# Mutating a nanobody against outer membrane porin F

The target is outer membrane porin F from Moraxellaceae, and the sequence may represent just one domain.

Target sequence: MLFDTDKSVVKSQYHDKIKEAADFLASHPNATVVIEGHTDSRASEPYNQALSERRANAVRNVLIKNYGVNPDIITAEGHGELRPIASNNTAEGRQQNRRVVAVFTY

The binder is a 125-residue nanobody, numbered sequentially along its chain rather than by an antibody scheme.

Starting sequence: QVQLQESGGGLVQAGGSLRLSCAASGRTSSRSADGWFRQAPGKEREFVATIYLRDGSTYYTDSVKGRFTISRDNAKNTVYLQMNSLKPDDTAVYYCAARDSVRDDDGLPLVLQYWGQGTQVTVSS

Predicted starting complex, target first:
């Protein structure tokens, strides 16, 4: 789990996956990335928006501060519950919707 | 490195059909998913469909349900989007997306998502 429930601090065990993202950016000098935070639909929209924004920014900050990613090529966005990629009516679908996504353009 | 190449776009009359293809090269995790997104002029890129490689399950945005079908040929490492009953509102650049994630438990994964270059679909009235 990238974060504990309702937290926005990136756990140290996920730094390897974040490093993988940083390495991709280093090997593709024309690449940009958007860090998107997403939730399932079980909390209020304002709560989910704020949580998703904080989580996206936490990952962005690790990339900049710990891995030296140029701030100009990386943005963070929270999308709360508004961008589902699976059904919110099942536990498995809600699990797929709870995510932070590093979206590369390269 | 994951590399994606879309094809199959073009001009079609309303009510017509197109099949988009996306050939992938490079390594992805066994828990990856493939998807399609689209971007109409002046609009943000939007989700269209996903297929989960683990179990083959699919999910569609509401505006395409019943008209579009996502599928995958594992032997060819190729994902398809069959688009039927096309409408002018479906006009967009369609992007193939590959998602590489680590599914660990009921937690919150970090997903790495890669795009293809896009293929233009134009639906005339």
């Amino acid at each position: 789990m990238l974060f504990d429930t309702d937290k926005s601090v990136v756990k140290s065990q996920y730094h390897d996956k974040i490093k993988e993202a940083a390495d991709f950016l280093a090997s593709h000098p024309n690449a940009t990335v958007v860090i998107e935070g997403h939730t399932d639909s079980r909390a209020s929209e304002p709560y989910n928006q704020a949580l998703s924004e904080r989580r996206a920014n936490a990952v962005r900050n690790v990339l900049i501060k710990n891995y030296g990613v140029n701030p100009d090529i990386i943005t963070a966005e929270g999308h709360g519950e508004l961008r589902p990629i699976a059904s919110n009516n099942t536990a498995e679908g809600r699990q797929q919707n709870r995510r932070v996504v590093a979206v590369f353009t390269y | 490195q994951v590399q994606l190449q879309e094809s199959g776009g073009g001009l079609v009359q309303a009510g017509g059909s197109l099949r988009l293809s996306c050939a992938a090269s490079g390594r992805t995790s066994s828990r990856s998913a493939d998807g399609w997104f689209r971007q109409a002029p002046g609009k943000e890129r939007e989700f269209v469909a996903t297929i989960y490689l683990r179990d083959g399950s699919t999910y569609y945005t509401d505006s395409v349900k019943g008209r579009f079908t996502i599928s995958r040929d594992n032997a060819k490492n190729t994902v398809y989007l069959q688009m039927n009953s096309l409408k002018p509102d479906d006009t967009a650049v369609y992007y193939c997306a590959a998602r590489d994630s680590v599914r660990d438990d009921d937690g919150l994964p970090l997903v790495l998502q890669y795009w293809g270059q896009g293929t233009q679909v134009t639906v005339s009235s």

The site spans a target strand from Arg99 to Phe104, a helix bearing Lys17 and Phe24, and a loop around Ile85. The nanobody's CDR3 initially pairs with the strand, while CDR2 meets the loop. All structures and binding effects here are predictions, not measurements.

## Leu108Tyr and Leu110Arg

In CDR3, Leu108 lies against target Phe3, Arg55 and Arg98 to Val100, and Leu110 against target Leu2, Lys17, Ile18 and Val100. Do Leu108Tyr and Leu110Arg enhance predicted affinity over the starting design?

No, it is greatly diminished, and the start remains the running best. The model cannot place this candidate reliably. A charge in Leu110's largely greasy surroundings is a plausible cause, though neither mutation is tested alone.

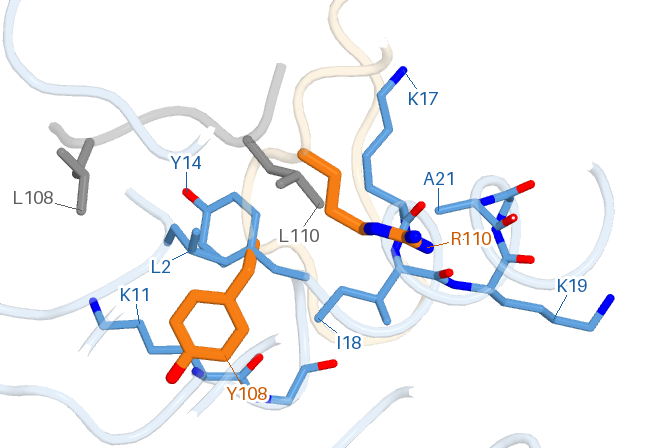
Leu108Tyr and Leu110Arg overlaid on the earlier pose near target Leu2, Lys17 and Ile18, with old side chains gray, new ones orange and target residues blue. Dashes in these pictures mark polar contacts in a single prediction; only those that persist from model to model count as bonds in the text.

## Gly107Asn and Pro109Gly

Gly107's backbone hydrogen-bonds to target Gln95, while Pro109 rests on target Arg99 and pairs with Val100. Are Gly107Asn and Pro109Gly favourable or unfavourable?

Strongly favourable for predicted binding, giving a new running best. Asn107 only grazes target Arg98, but Gly109 pairs with the backbones of both Arg98 and Val100. Glycine has the backbone NH that proline lacks, which probably extends the strand pairing. Binder Ser30 and Arg103 also gain hydrogen bonds.

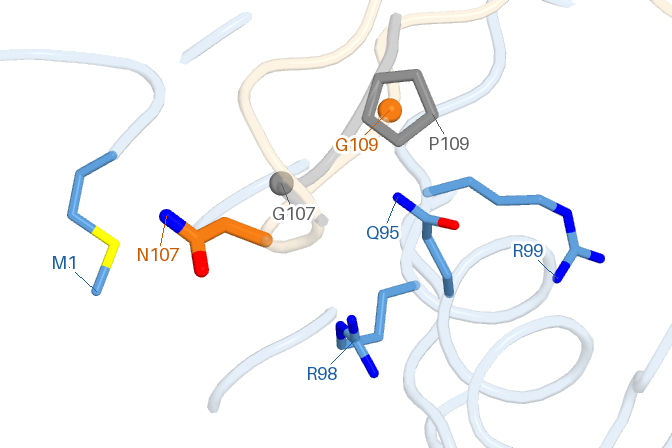
Pro109Gly and Gly107Asn beside target Gln95, Arg98 and Arg99.

## Tyr52Asn, Asp55Asn, Arg103Gln and Leu110Ile

In CDR2, Tyr52 contacts target Ile85 and Gln96, while Asp55 has no lasting partner. In CDR3, Arg103 engages target Gln95, Gln96 and Arg98, and Leu110 nestles among target Tyr14, Lys17, Ile18, Val59 and Val100. Could you say whether these four mutations help?

Yes, predicted binding improves, and all are carried forward. Both asparagines hydrogen-bond to target Glu92, Gln103 rests on target Gln95, and Ile110 meets target Leu2, Tyr14 and Lys17. Neutral donors may suit the acidic Glu92, but the credit cannot be divided.

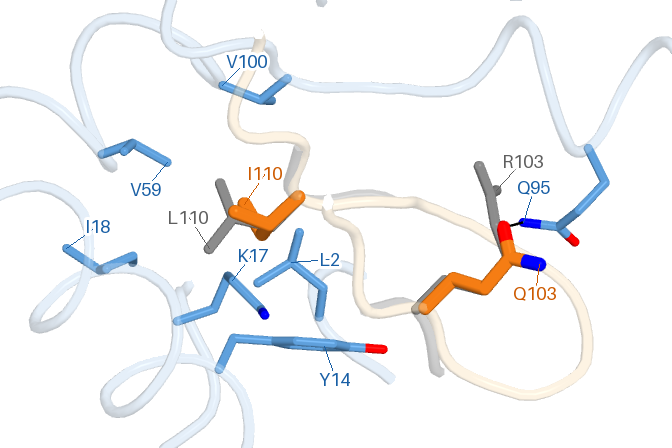
Leu110Ile and Arg103Gln with target Tyr14, Lys17 and Gln95.

## Asp105Glu

CDR3's Asp105 only brushes target Gln95. Does Asp105Glu enhance affinity over the running best?

No, predicted affinity is comparable, so it is not kept. Glu105 reaches target Val10 while binder Leu108 loses target Phe3, perhaps an even trade.

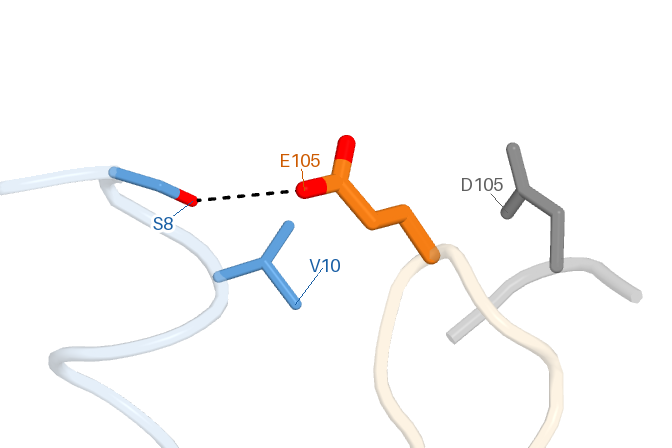
Asp105Glu near target Ser8 and Val10, with the old binder overlaid on the new pose.

## Leu108Phe

Leu108 sits against target Leu2, Phe3, Arg55, Arg98 and Arg99. Is Leu108Phe favourable or unfavourable?

Neither; it looks neutral in the predictions, and leucine stays. Phe108 contacts target Lys7, Arg55, Arg98 and Val100, and its backbone bonds to target Tyr14. There seems to be room for a ring, but no reward.

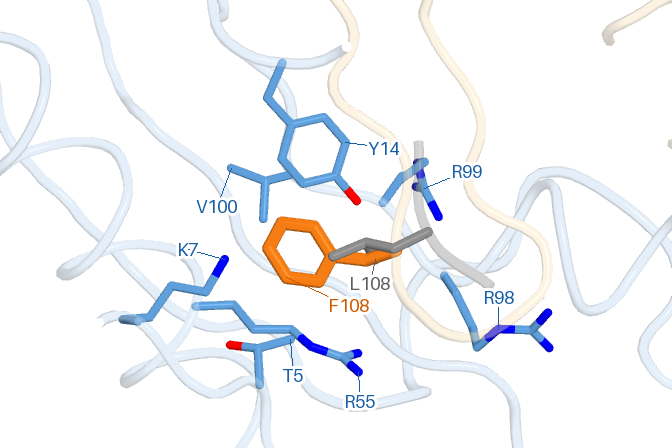
Leu108Phe among target Lys7, Tyr14, Arg55, Arg98 and Val100.

## Arg99Phe

The binder's Arg99, in CDR3, makes only glancing contact with target Ile85. Would Arg99Phe be a favourable change?

Yes, predicted binding improves, making this the running best. Phe99 has no steady target contact, so the effect may be indirect, perhaps through loop shape. Binder Ser30 bonds to target Lys17, binder Thr50 to target Ile85's backbone, and binder Leu112 meets target Phe104, although binder Arg31 loses a salt bridge.

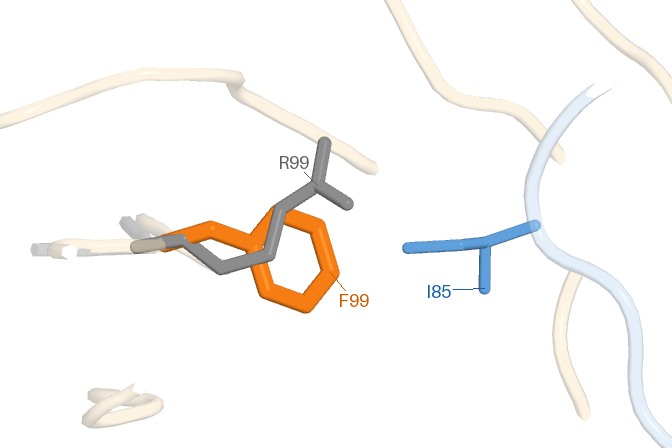
Arg99Phe beside target Ile85.

## Asp100Glu and Leu108Gly

CDR3's Asp100 forms a salt bridge with target Lys17, close to target Glu20. Leu108 leans on target Arg55, Arg98 and Arg99. Do Asp100Glu and Leu108Gly enhance affinity?

No, predicted affinity is diminished, and both are dropped. Glu100 loses the bridge yet stays near Glu20's like charge, and Gly108 hardly reaches its neighbours. Either loss could be responsible.

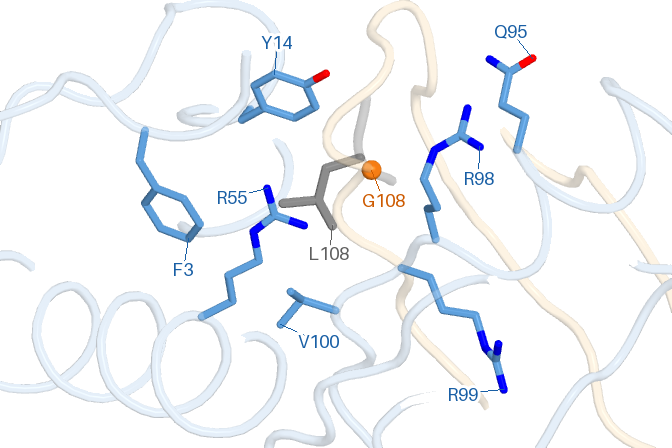
Leu108Gly with target Arg55, Arg98 and Arg99.

## Arg54Lys, Tyr59His, Leu108Val and Ile110Val

CDR2's Arg54 has no stable partner, while Tyr59 covers target Pro84 to Ser87. Leu108 lies on the target's arginines, and Ile110 on target Tyr14 and Lys17. Are these four mutations favourable or unfavourable?

Unfavourable for predicted binding, so none is kept. Lys54 remains unengaged and His59 covers only target Ile85 and Ala86. Both valines still make contact, though Val108 loses target Arg55. Smaller side chains may fill these surfaces less well.

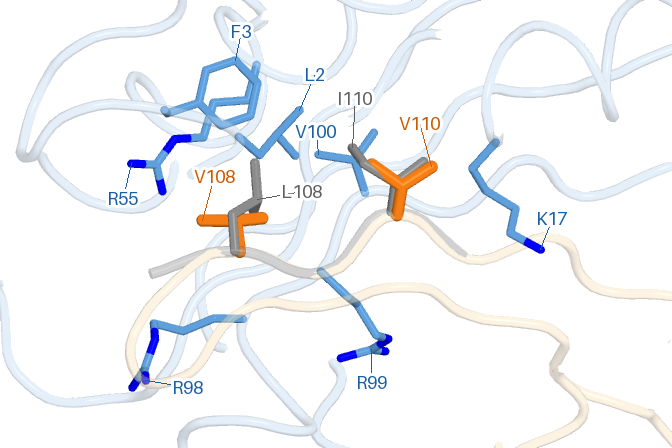
Leu108Val and Ile110Val near target Leu2, Phe3, Lys17 and Arg98.

## Asp105Gly and Ile110Ala

Asp105 now has no regular partner, and Ile110 presses on target Tyr14 and Lys17. Could you say whether Asp105Gly and Ile110Ala help?

No, predicted binding weakens, and the running best stands. Gly105 gains a backbone bond to target Gln95, but Ala110 scarcely reaches target Lys17 and Val100. Lost hydrophobic packing is the likelier cause.

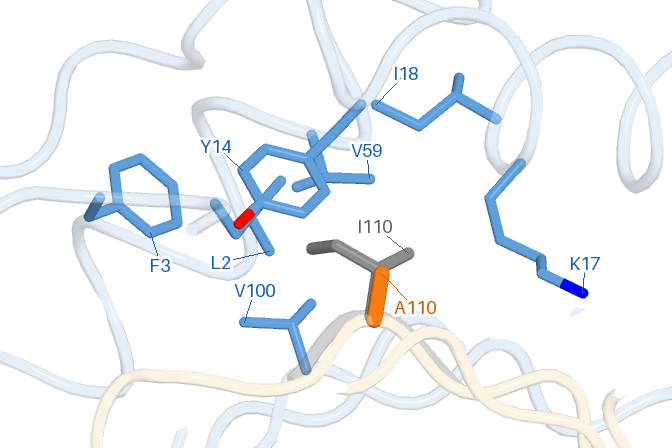
Ile110Ala with target Tyr14, Lys17 and Val100.

## Ser30Phe and Ile110Leu

CDR1's Ser30 hydrogen-bonds to target Lys17, which Ile110 also touches, along with Tyr14. Do Ser30Phe and Ile110Leu enhance affinity?

No, predicted affinity is comparable, and neither is adopted. Phe30 finds no lasting contact, while Leu110 adds target Ile18 and Val100. The effects may cancel, or both may be small.

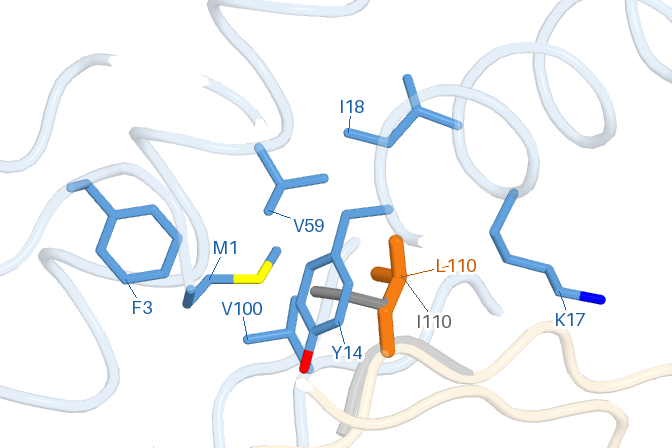
Ile110Leu among target Tyr14, Lys17, Ile18 and Val100.

## Ser30Thr, Thr50Met, Asp105Arg and Gly109Ser

Ser30 bonds to target Lys17, and CDR2's Thr50 to target Ile85's backbone. Asp105 is free, and Gly109 pairs with target Arg98 and Val100. Are these four mutations favourable or unfavourable?

Unfavourable for predicted binding, and all are discarded. Ser109 preserves the pairing and Arg105 stays free, but Thr30 and Met50 lose their predecessors' hydrogen bonds, which may explain the decline.

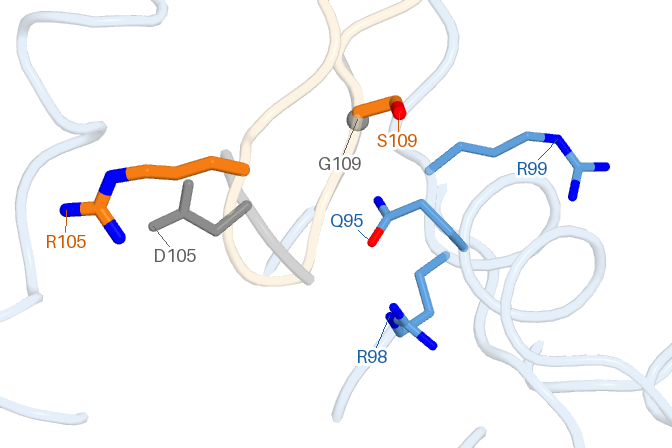
Gly109Ser and Asp105Arg near target Gln95, Arg98 and Arg99.

## Asn52Tyr, Gln103Glu, Asn107Gly and Ile110Leu

Asn52 now bonds to target Gln96, Gln103 rests on target Gln95, Asn107's backbone bonds to target Arg98, and Ile110 meets target Tyr14 and Lys17. Would these four mutations be a favourable change?

They are predicted to be neutral and are not kept. Tyr52 lies against Gln96, Glu103 bonds to Gln95, and Leu110 adds target Ile18 and Val100. Gly107 retains the backbone bond, suggesting that Gly109 mattered more in their earlier joint gain.

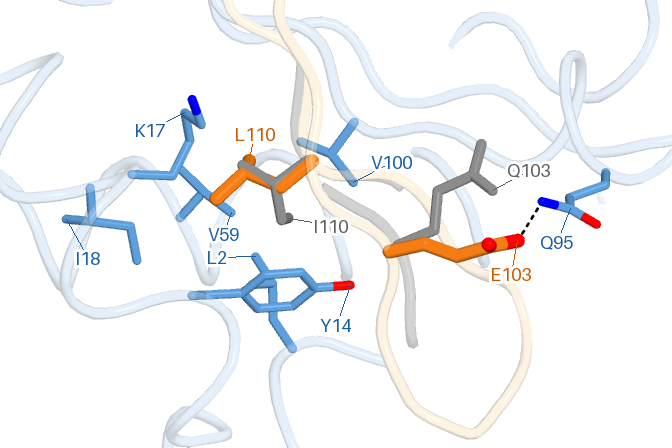
Ile110Leu and Gln103Glu with target Tyr14, Ile18, Gln95 and Val100.

## Asn52Arg and Tyr114Asn

Asn52 bonds to target Gln96, and CDR3's Tyr114 lies against target Phe24 and Phe104. Do Asn52Arg and Tyr114Asn enhance affinity?

No, predicted affinity is greatly diminished, and both are dropped. Arg52 gains a salt bridge to target Glu92, but Asn114 merely grazes Phe104. Lost aromatic packing probably outweighs the new charge pair, although arginine could itself be harmful.

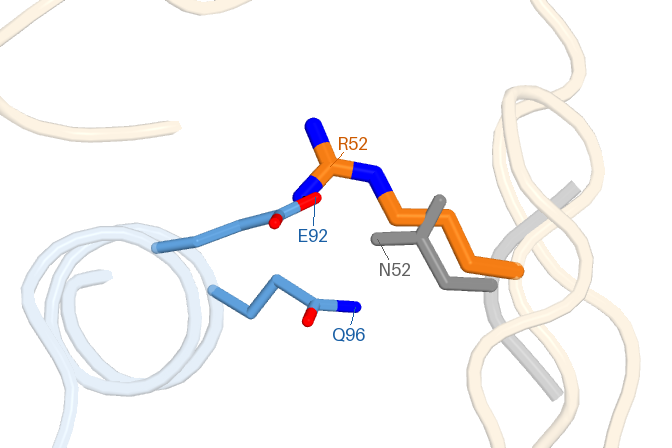
Asn52Arg beside target Glu92 and Gln96.

## Leu112Tyr

CDR3's Leu112 fits among target Lys17, Glu20, Ala21 and Phe104. Is Leu112Tyr favourable or unfavourable?

Strongly unfavourable for predicted binding, so leucine stays. Tyr112 contacts only target Lys17 and Ala102, while binder Tyr114 loses target Phe24 and binder Asp104 loses target Tyr14. The ring seems too large for this space between helix and strand.

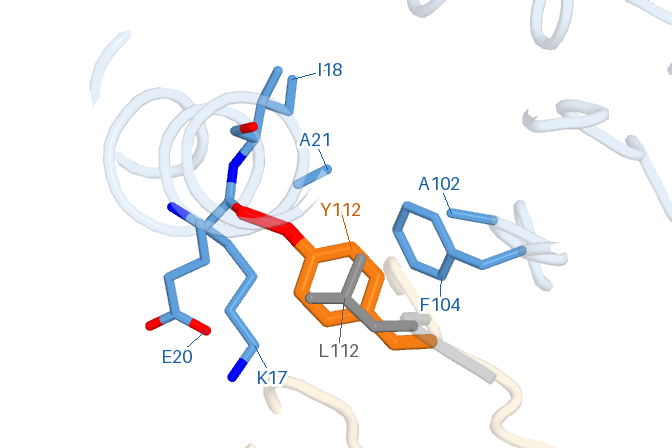
Leu112Tyr among target Lys17, Glu20, Ala21, Ala102 and Phe104.

## Asn55Asp and Gln103Glu

Asn55 hydrogen-bonds to target Glu92, and Gln103 touches target Gln95. Could you say whether Asn55Asp and Gln103Glu help?

They neither help nor harm predicted binding, and the running best stands. Asp55 loses its bond and Glu103 only skims target Gln13 and Gln95. A new salt bridge from binder Asp105 to target Lys11 may compensate.

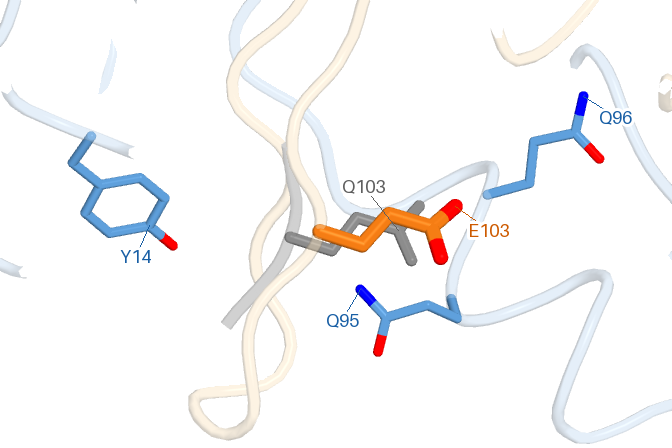
Gln103Glu near target Tyr14, Gln95 and Gln96.

## Asn107Ser

Asn107 bonds to target Arg98 through its backbone. Does Asn107Ser enhance affinity?

No, predicted affinity is comparable, and asparagine stays. Ser107 makes the same bond, so the side chain appears to matter little.

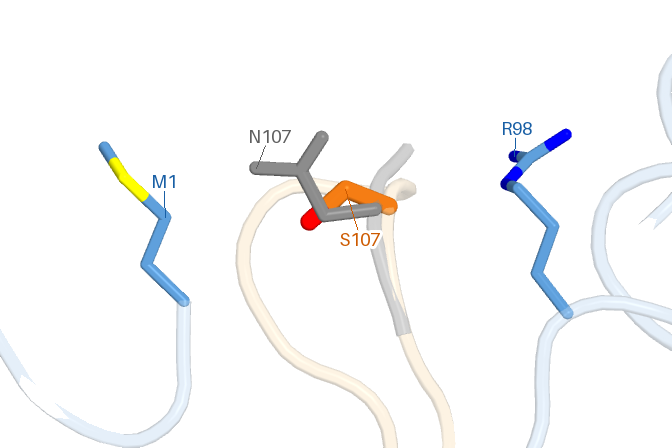
Asn107Ser beside target Met1 and Arg98.

## Which design comes out best?

The Arg99Phe candidate does, also carrying Tyr52Asn, Asp55Asn, Arg103Gln, Gly107Asn, Pro109Gly and Leu110Ile. It is predicted to bind far better than the start, with a confidently modelled interface.

Final sequence: QVQLQESGGGLVQAGGSLRLSCAASGRTSSRSADGWFRQAPGKEREFVATINLRNGSTYYTDSVKGRFTISRDNAKNTVYLQMNSLKPDDTAVYYCAAFDSVQDDDNLGIVLQYWGQGTQVTVSS

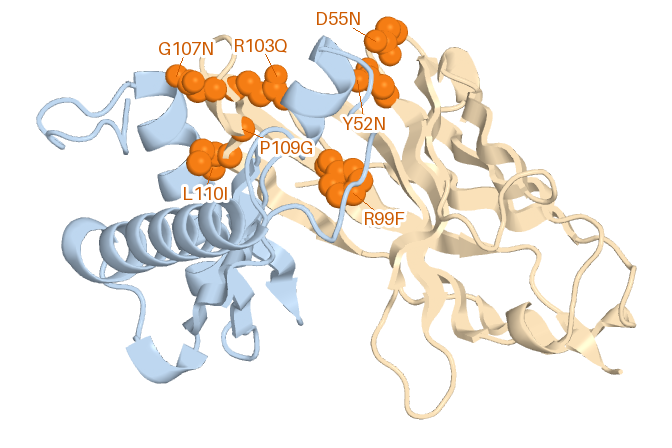
The final complex, with the target pale blue, the binder pale orange and side chains that differ from the start as orange spheres.

## What does this target want from a binder?

The predictions favour a CDR3 whose Gly109, Val111 and Gln113 pair backbone to backbone with target Arg98, Val100 and Ala102. Beside that strand, they favour leucine or phenylalanine at binder position 108, isoleucine or leucine at 110, leucine at 112, and tyrosine at 114 against target Phe24 and Phe104. Phenylalanine at binder 99 seems to help indirectly.

Binder Asp100 and Ser30 engage target Lys17, while binder Thr50 and Tyr59 hold the target's Ile85 loop, though none is tested alone. Binder positions 55, 103, 105 and 107 appear more tolerant.

The clearest thing to avoid is tyrosine at binder 112. Evidence from combined mutations also argues against proline at 109, arginine at 110, small side chains at 108 or 110, and losing the ring at 114.